The starting design was an antibody Fv modelled against the pyocin activator protein PrtN from Pseudomonadota.

Target sequence: MPRPARPASPAPDTPPSTTVTALLAQHGAAVVPLEAVRESLFAHLSRDVFKRRLLAGDFPLPVLRADDSQKAALGVHIDDLAAFIDARRAEAQKELAQIMR

Starting design: VH: EVQLQESGAELVRPGTSVKMSCKAAGYTFTNYLMGWVKQRPGHGLEWIGDIFPGKNIKNYNEKFKGKATLTADTSSSTAYMQLSSLTSEDSALYYCARLPYSSEDKSAYWGQGTLVTVSA VL: DIVMTQSPASLSASVGETVTITCRASENVLDFLTWYQQKQGKSPQLLVYNADNLAEGVPSRFSGSGSGTQFSLKINSLQPEDFGSYYCQHSFRFPVTFGTGTKLEIK

Folding the sequences together gives this model.
């Protein structure tokens, strides 16, 4: 029987990133509801626009349900959300370094 | 080696406050949540809350809001919990713990416990 | 709050027997389920993380299984050092809650 999907994990023996710890502390959950993700990172998008684009795959954020029910709340695993944030931070740092050259 | 060393037992009177400590060693204190857990005979284990010392973010079980106050001193790698307005219901063993919160946490560490006895 | 219910509350078994302890969550916690052993007078010790992964140093006679709302801890070939209390814990969201506990007594 397949388990509910979970995001790809980093290599074994890697400690949790400080971004993961901060997200857990901030949201209090391992799966962050879509509206909380929107309010935190995508406040410039309406609820309907954000959901549509997220489910269409416009952002590298896997969406999961708490169970297989159509009524189950949708969310993003904190590992995936942390990876998204860390990737955006890395790109921003690269852009800043280029500007300051 | 990760170690959590808690402060010694407390015998206190009802209506007073008590503050206990948990000194962490062997890991980067500011990178992990520090949890607090209450244990009474016949009542099992109850999560009180946690603190993320790196960002000073605190989370409380609703049952313990107003009872427990969590703080941390990053310079000494020490977490603190204060219990206020003590009653006999607060007599318990209190653990600090670095609990496995994410799918990548493969370990847990617990202090030895601080026994609090509230006696008239 | 997510309620974690363990069964049985207590059990007695002989050395060499196989026992199974169950933990039921009132809501789906995926695989964010941890098992602890607590021996008398000691702090809880991690046995299983993420439902079915044995912690470092835990004997292979222990195994965890389950996902969602139903979880089990199985102890094959029970040893004298296995008596004590066992607790499940979810970490799916705050507040973190622990199971009601299972006391294992060795005959």
């Amino acid at each position: 029987m397949p388990r509910p999907a979970r995001p790809a994990s980093p290599a074994p023996d890697t400690p949790p990133s400080t971004t993961v710890t901060a997200l857990l502390a901030q949201h209090g959950a391992a799966v962050v509801p879509l509206e909380a993700v929107r309010e935190s990172l995508f406040a410039h998008l309406s609820r309907d626009v954000f959901k549509r684009r997220l489910l269409a795959g416009d952002f590298p954020l896997p969406v999961l349900r708490a169970d297989d029910s159509q009524k189950a709340a949708l969310g993003v695993h904190i590992d995936d959300l942390a990876a998204f944030i860390d990737a955006r931070r890395a790109e921003a740092q690269k852009e800043l370094a280029q500007i300051m050259r | 080696e990760v170690q959590l060393q808690e402060s010694g037992a407390e015998l206190v009177r009802p209506g007073t406050s008590v503050k206990m400590s948990c000194k962490a060693a062997g890991y980067t204190f500011t990178n992990y949540l520090m949890g607090w857990v209450k244990q009474r005979p016949g009542h099992g284990l109850e999560w009180i809350g946690d603190i993320f010392p790196g960002k000073n973010i605190k989370n409380y079980n609703e049952k313990f809001k107003g009872k427990a106050t969590l703080t941390a001193d990053t310079s000494s790698s020490t977490a603190y919990m204060q219990l206020s307005s003590l009653t006999s219901e607060d007599s318990a063993l209190y653990y600090c713990a670095r609990l496995p919160y994410s799918s990548e946490d493969k370990s847990a560490y617990w202090g030895q416990g601080t026994l609090v006895t509230v006696s008239a | 709050d997510i309620v974690m219910t363990q069964s049985p509350a207590s059990l007695s078994a002989s050395v060499g027997e196989t026992v199974t302890i169950t933990c039921r969550a009132s809501e789906n916690v995926l695989d964010f389920l941890t098992w602890y052993q607590q021996k008398q007078g000691k702090s809880p010790q991690l046995l299983v993380y993420n439902a079915d992964n044995l912690a470092e140093g835990v004997p292979s006679r222990f195994s965890g299984s389950g996902s969602g709302t139903q979880f089990s801890l199985k102890i094959n070939s029970l040893q004298p050092e296995d008596f004590g209390s066992y607790y499940c814990q979810h970490s799916f969201r705050f507040p973190v809650t622990f199971g009601t506990g299972t006391k294992l007594e060795i005959k």

With each chain numbered sequentially, heavy-chain Leu33, Phe52, Ile57 and Tyr101 gathered around the target helix bearing Thr21, Ala22, Leu24 and Ala25. Light-chain Phe92, Arg93 and Phe94 lay along the adjoining target loop, Gly28 to Val31. All structures and effects on binding described here were computed predictions, not measurements. Each design was made from the template, meaning the best design so far.

## Design 1

With heavy-chain Leu33Phe/light-chain Phe92Gly, the modelled complex seemed far more loosely bound. Leu33 had rested on target Thr21 and Leu24, and Phe92 on target Val31, but the variant could not be placed reliably. Crowding at the helix or lost support at the loop may have been responsible.

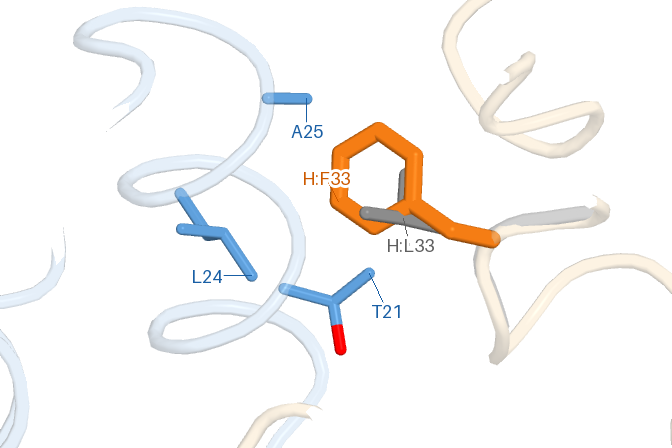
Heavy-chain Leu33Phe is overlaid on the earlier pose, with the old side chain gray, the new one orange, and target Thr21, Leu24 and Ala25 blue. Only one of the repeated predictions is pictured each time, with dashes for its possible hydrogen bonds; the discussion ignores those that don't recur across predictions.

## Design 2

For light-chain Phe32Trp/Ser91Arg, predicted binding got worse. Phe32 had contacted target Ala30 and His77, while Ser91 grazed Ala30. No dependable pose emerged, perhaps because two enlarged side chains competed for limited room.

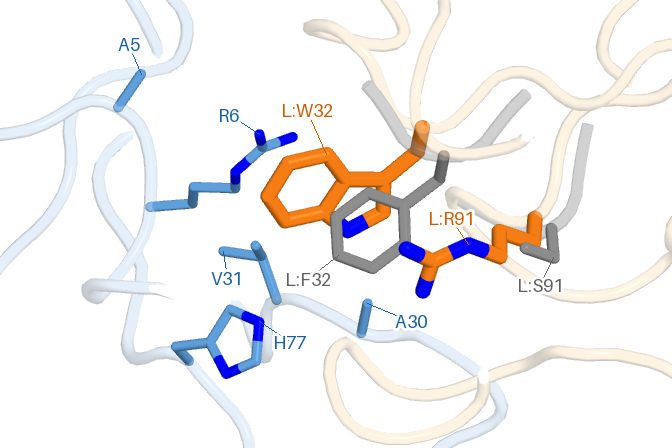
Light-chain Phe32Trp/Ser91Arg is shown with target Ala30, Val31 and His77.

## Design 3

The computed verdict on heavy-chain Phe52Ile/Glu104Tyr was greatly reduced binding. Phe52 had covered target Thr21, Ala22 and Ala25, whereas Glu104 only brushed target Thr14. Losing the flat ring was a plausible cost, but the new pose was uncertain and neither substitution was tested alone.

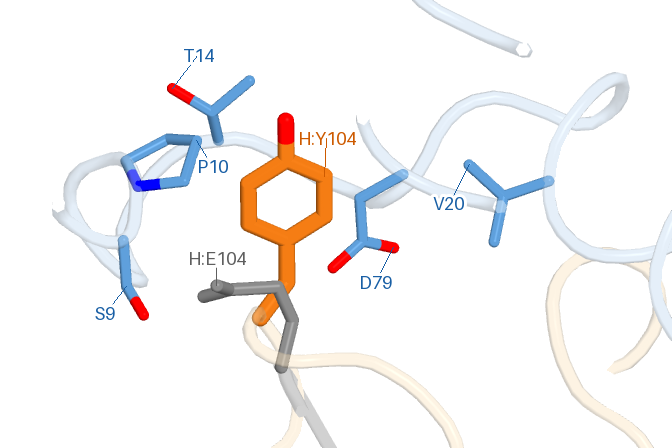
Heavy-chain Glu104Tyr is shown with target Thr14, Val20 and Asp79.

## Design 4

The binder was changed by heavy-chain Ser103Arg, and enhanced binding was predicted. Serine had hydrogen-bonded to target Asp79, while arginine only skimmed that residue and target His77, so the contacts did not explain the gain. Longer-range attraction to the acidic aspartate may have helped. This design became the template.

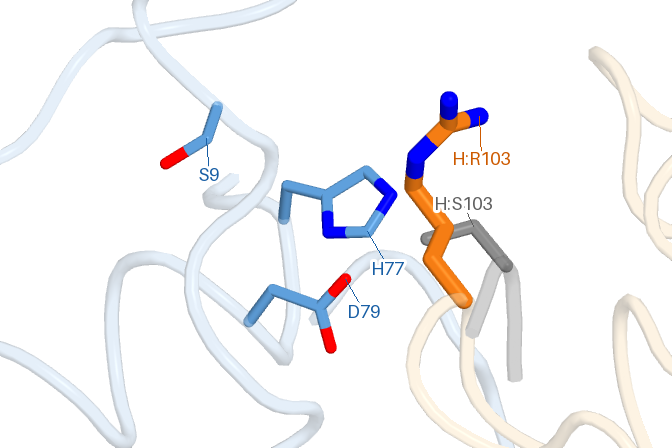
Heavy-chain Ser103Arg is shown with target His77 and Asp79.

## Design 5

Heavy-chain Tyr101Phe was predicted to be an affinity-reducing change. Both rings lay against target Leu24, and heavy-chain Asn31 gained a backbone hydrogen bond to target Thr21. Nothing in these contacts showed why removing the hydroxyl should hurt.

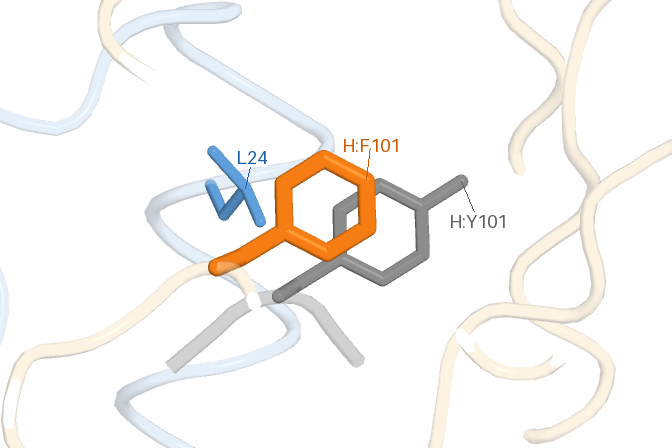
Heavy-chain Tyr101Phe is shown with target Leu24.

## Design 6

With heavy-chain Phe52Leu/light-chain Arg93Lys, the modelled complex seemed much more loosely bound. Phe52 had met the target helix and Arg93 target Ala29, but the variant found no convincing placement. Although hydrophobicity and charge were preserved, the shape of one or both side chains apparently mattered.

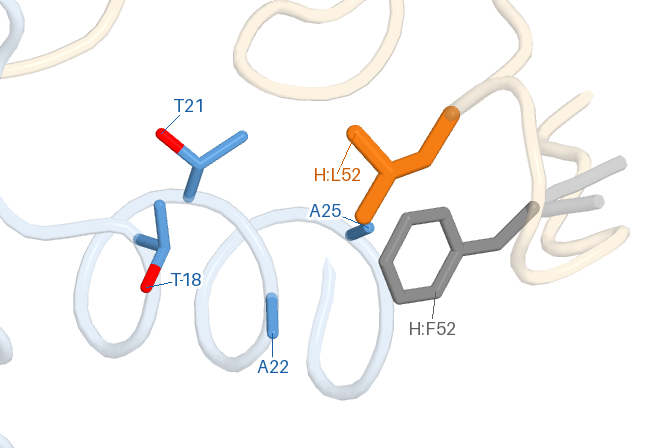
Heavy-chain Phe52Leu is shown with target Thr21, Ala22 and Ala25.

## Design 7

When it came to light-chain Phe32Leu/Arg93Tyr, predicted binding worsened. Leu32 kept target His77 but lost Ala30. Tyr93 left target Ala29 for Val31 and Pro33 and hydrogen-bonded to the target Leu74 backbone. The pose shifted, separating heavy-chain Leu33 from target Thr21 and light-chain Phe94 from target Leu24, losses that may have outweighed the gains.

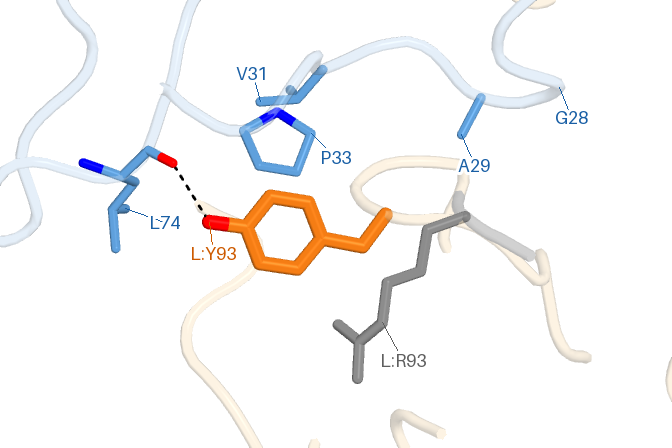
Light-chain Arg93Tyr is shown with target Ala29, Val31, Pro33 and Leu74.

## Design 8

The verdict on heavy-chain Asn31Asp/Arg103Leu was reduced predicted binding. Position 31 stayed against target Thr18, and Leu103 settled on target His77, which arginine had only grazed. Both substitutions made the binder more negative, possibly a poor match for a site containing target Asp79 and Asp80.

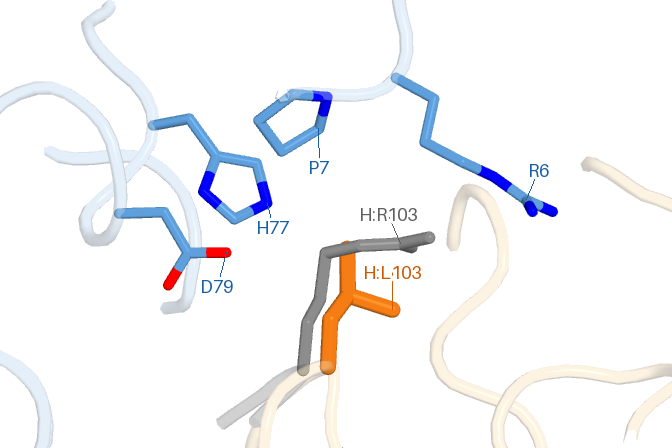
Heavy-chain Arg103Leu is shown with target His77 and Asp79.

## Design 9

The binder received heavy-chain Ser102Thr/light-chain Phe32Ile, and a large enhancement in computed binding followed. Threonine, with its extra methyl group, turned a glancing contact with target Val20 into packing. Ile32 withdrew from target His77 and scarcely reached Ala30, while heavy-chain Arg103 gained a salt bridge to target Asp79. Either substitution could have enabled this fit, and both entered the template.

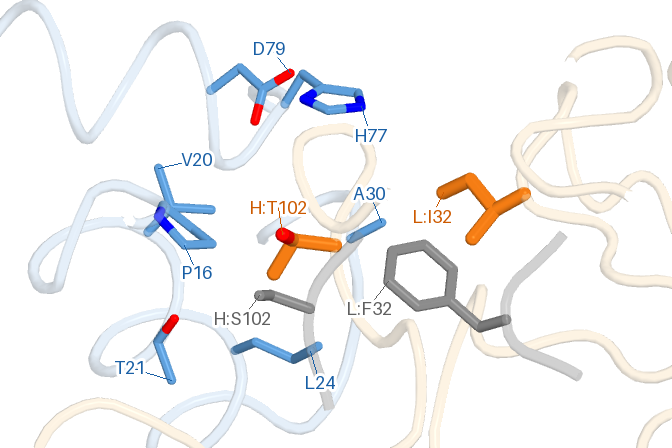
Heavy-chain Ser102Thr/light-chain Phe32Ile is shown with target Val20, Ala30, His77 and Asp79.

## Design 10

On the new template, heavy-chain Tyr101Phe was again affinity-reducing in the prediction. Contact with target Leu24 persisted, leaving the cause unexplained, but the repeat strengthened the case for the hydroxyl.

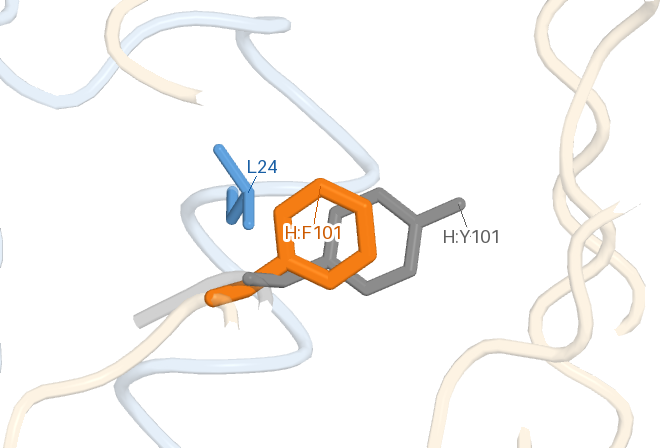
Heavy-chain Tyr101Phe is shown with target Leu24, the old binder overlaid on the new pose.

## Design 11

With heavy-chain Leu33Gln, the modelled complex seemed far more loosely bound. Leucine had sat on target Thr21, whereas glutamine met target Ala25. A polar amide probably suited this largely nonpolar helix face poorly, and a hydrogen bond gained between light-chain Asn28 and the target Ala66 backbone did not compensate.

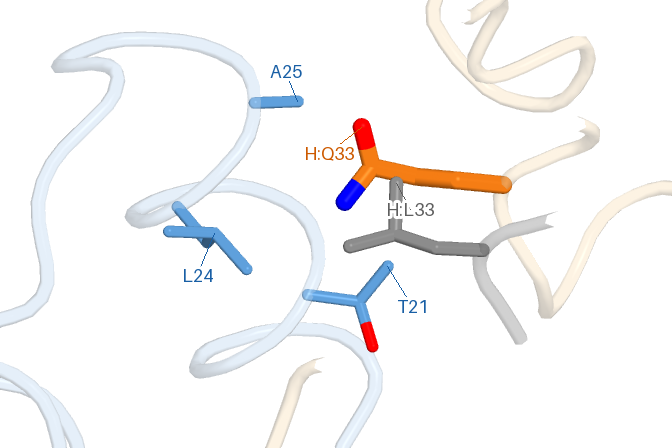
Heavy-chain Leu33Gln is shown with target Thr21, Leu24 and Ala25.

## Design 12

For heavy-chain Tyr101Phe/light-chain Leu30Ala, predicted binding got much worse. Phe101 still met target Leu24, while Ala30 lost leucine's faint contacts with target Val31 and His77. The drop exceeded that for Tyr101Phe alone, suggesting that trimming the leucine added a cost in this combination.

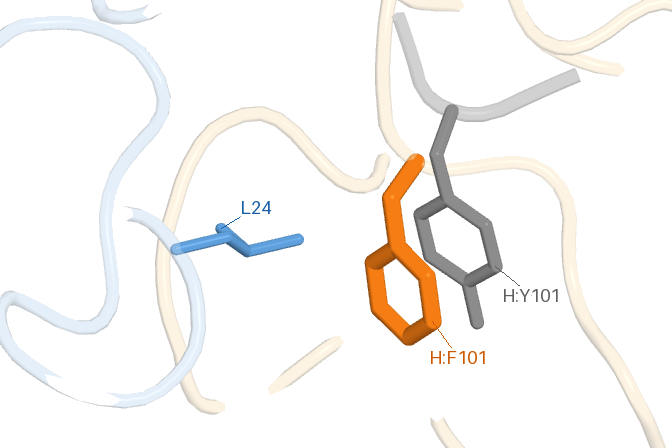
Heavy-chain Tyr101Phe is shown with target Leu24.

## Design 13

The computed verdict on light-chain Asp52Asn was essentially unchanged binding. The starting salt bridge to target Arg3 was already absent from the template, and neither residue made a consistent target contact, so the charge probably had little to do. The template was kept.

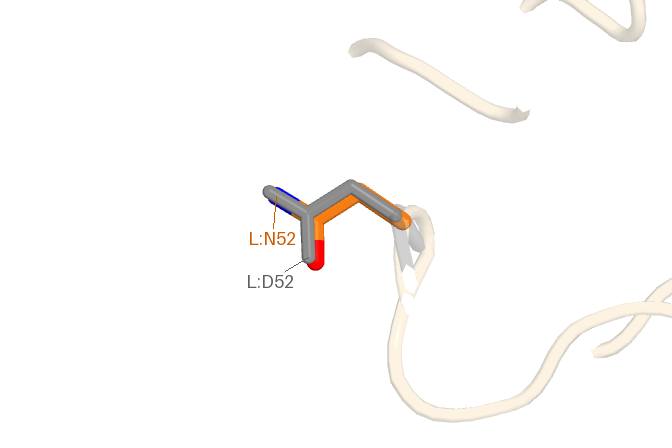
Light-chain Asp52Asn is shown with no target residue near enough to draw.

## Design 14

The binder was changed by light-chain Leu30Ala/Ser91Leu, and predicted binding improved. Position 30 again gave up its faint contacts, but Leu91 formed a backbone-to-backbone hydrogen bond with target Ala30, where serine had made no lasting contact.

The pose shifted: heavy-chain Leu33 traded target Thr21 for Gly28, and heavy-chain Lys55 reached target Thr21 and Ala22. Since a leucine side chain cannot hydrogen-bond, any benefit from it probably came through repositioning the backbone. Both substitutions joined the template.

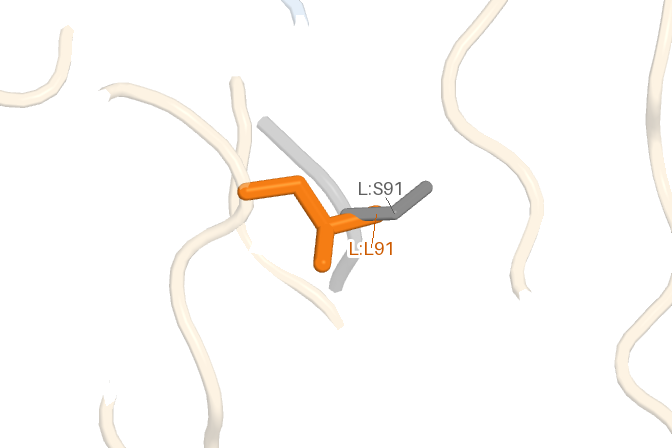
Light-chain Ser91Leu is shown with no target residue drawn.

## Design 15

Heavy-chain Phe52Leu/Arg103Asp was predicted to reduce affinity sharply. Arg103 had packed against target His77 and formed a salt bridge with Asp80, whereas aspartate put a negative charge beside target Asp79. Leu52 still covered the helix in a shifted pose. Repulsion was a likely contributor, though losing the ring may also have mattered.

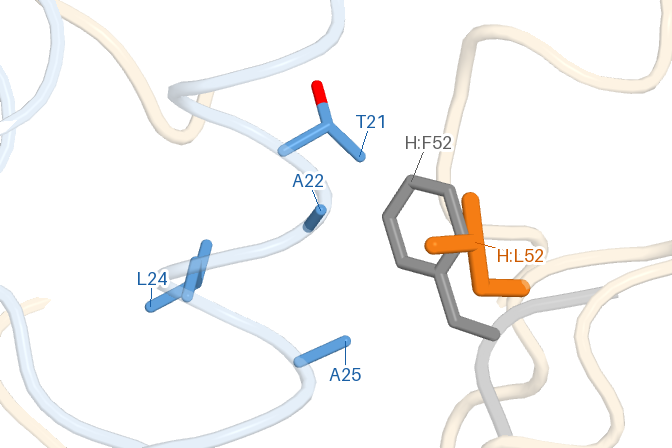
Heavy-chain Phe52Leu is shown with target Thr21, Ala22 and Ala25.

## Design 16

With heavy-chain Lys55Ile/light-chain Phe92Leu, the modelled complex seemed more loosely bound. Ile55 only brushed the target helix on which lysine had rested. Leu92 kept its backbone bond and packing with target Val31 but lost target Leu74. Both replacements may have lacked the necessary reach.

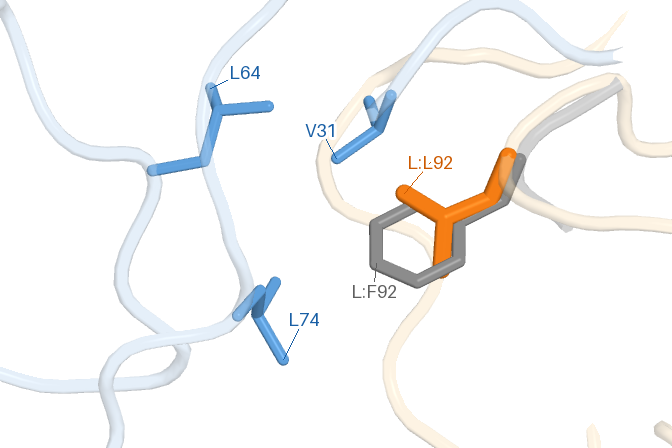
Light-chain Phe92Leu is shown with target Val31, Leu64 and Leu74.

## Design 17

When it came to heavy-chain Arg103Ala/light-chain Phe92Asn, predicted binding fell steeply. Ala103 lost the salt bridge and merely grazed target Asp79. Asn92 gave up packing against target Val31 and Leu74, and its backbone bond moved to target Ala30. Removing a charged and a hydrophobic anchor together may explain why the binder adopted a different pose.

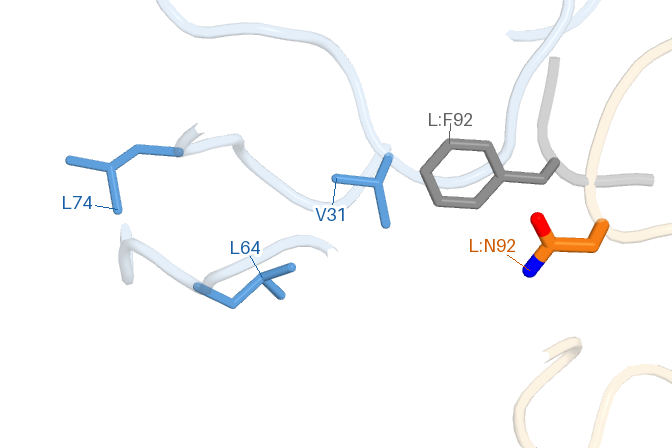
Light-chain Phe92Asn is shown with target Val31, Leu64 and Leu74.

## Design 18

The verdict on heavy-chain Tyr32His/Asn59Tyr was reduced predicted binding. Position 32 stayed on target Pro16. Asn59 had hydrogen-bonded to the target backbone at Ala25, and tyrosine extended that bonding through Gly28. However, heavy-chain Lys55 left target Thr21 and Ala22 for Ala25, and light-chain Ile32 lost target Ala30. Richer local contacts may have come at the expense of the wider fit.

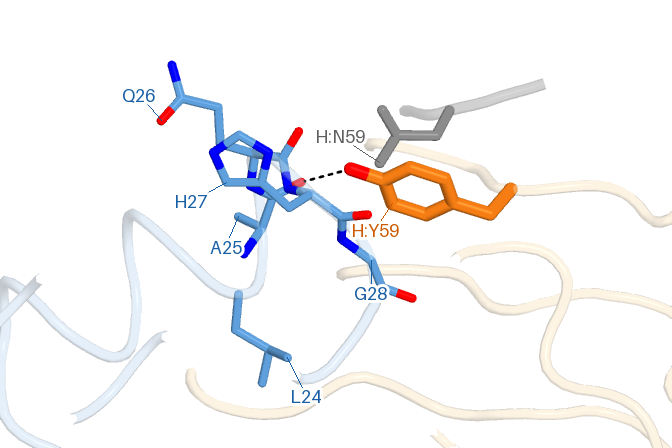
Heavy-chain Asn59Tyr is shown with target Ala25, Gln26, His27 and Gly28.

## The final template

Design 14 was the best overall, with far better predicted binding than the start. It carried heavy-chain Ser102Thr/Ser103Arg and light-chain Leu30Ala/Phe32Ile/Ser91Leu.

Final sequence: VH: EVQLQESGAELVRPGTSVKMSCKAAGYTFTNYLMGWVKQRPGHGLEWIGDIFPGKNIKNYNEKFKGKATLTADTSSSTAYMQLSSLTSEDSALYYCARLPYTREDKSAYWGQGTLVTVSA VL: DIVMTQSPASLSASVGETVTITCRASENVADILTWYQQKQGKSPQLLVYNADNLAEGVPSRFSGSGSGTQFSLKINSLQPEDFGSYYCQHLFRFPVTFGTGTKLEIK

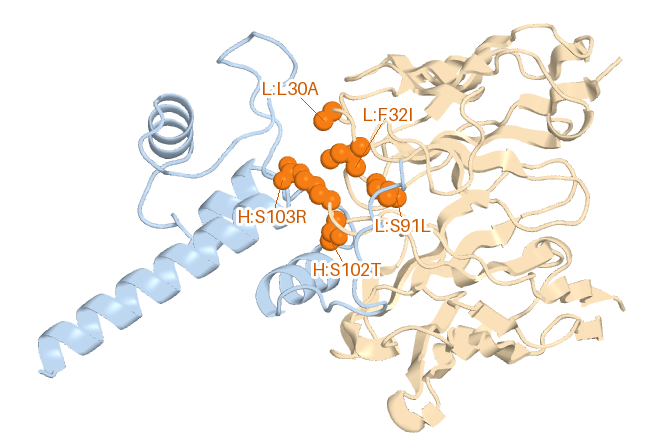
The final complex is shown with the target pale blue, the binder pale orange and the substituted side chains as orange spheres.

Against the target helix from Thr21 to Ala25, the predictions favored nonpolar leucine at heavy-chain 33 and tyrosine, hydroxyl included, at heavy-chain 101. Paired substitutions also suggested keeping the aromatic Phe52, long Lys55 and compact Asn59 of the heavy chain. Near target Asp79 and Asp80, they favored a positive arginine at heavy-chain 103, the only gain traced to a single substitution.

Along the target loop from Gly28 to Val31, the preferred arrangement used backbone hydrogen bonds from light-chain Leu91 and Phe92, with the latter's ring spanning target Val31 and Leu74. Heavy-chain Thr102 with light-chain Ile32, and light-chain Ala30 with Leu91, were supported only as pairs.

The predictions argued against a polar amide at heavy-chain 33, negative charge near target Asp79, and bulky additions that won local contacts while displacing established ones.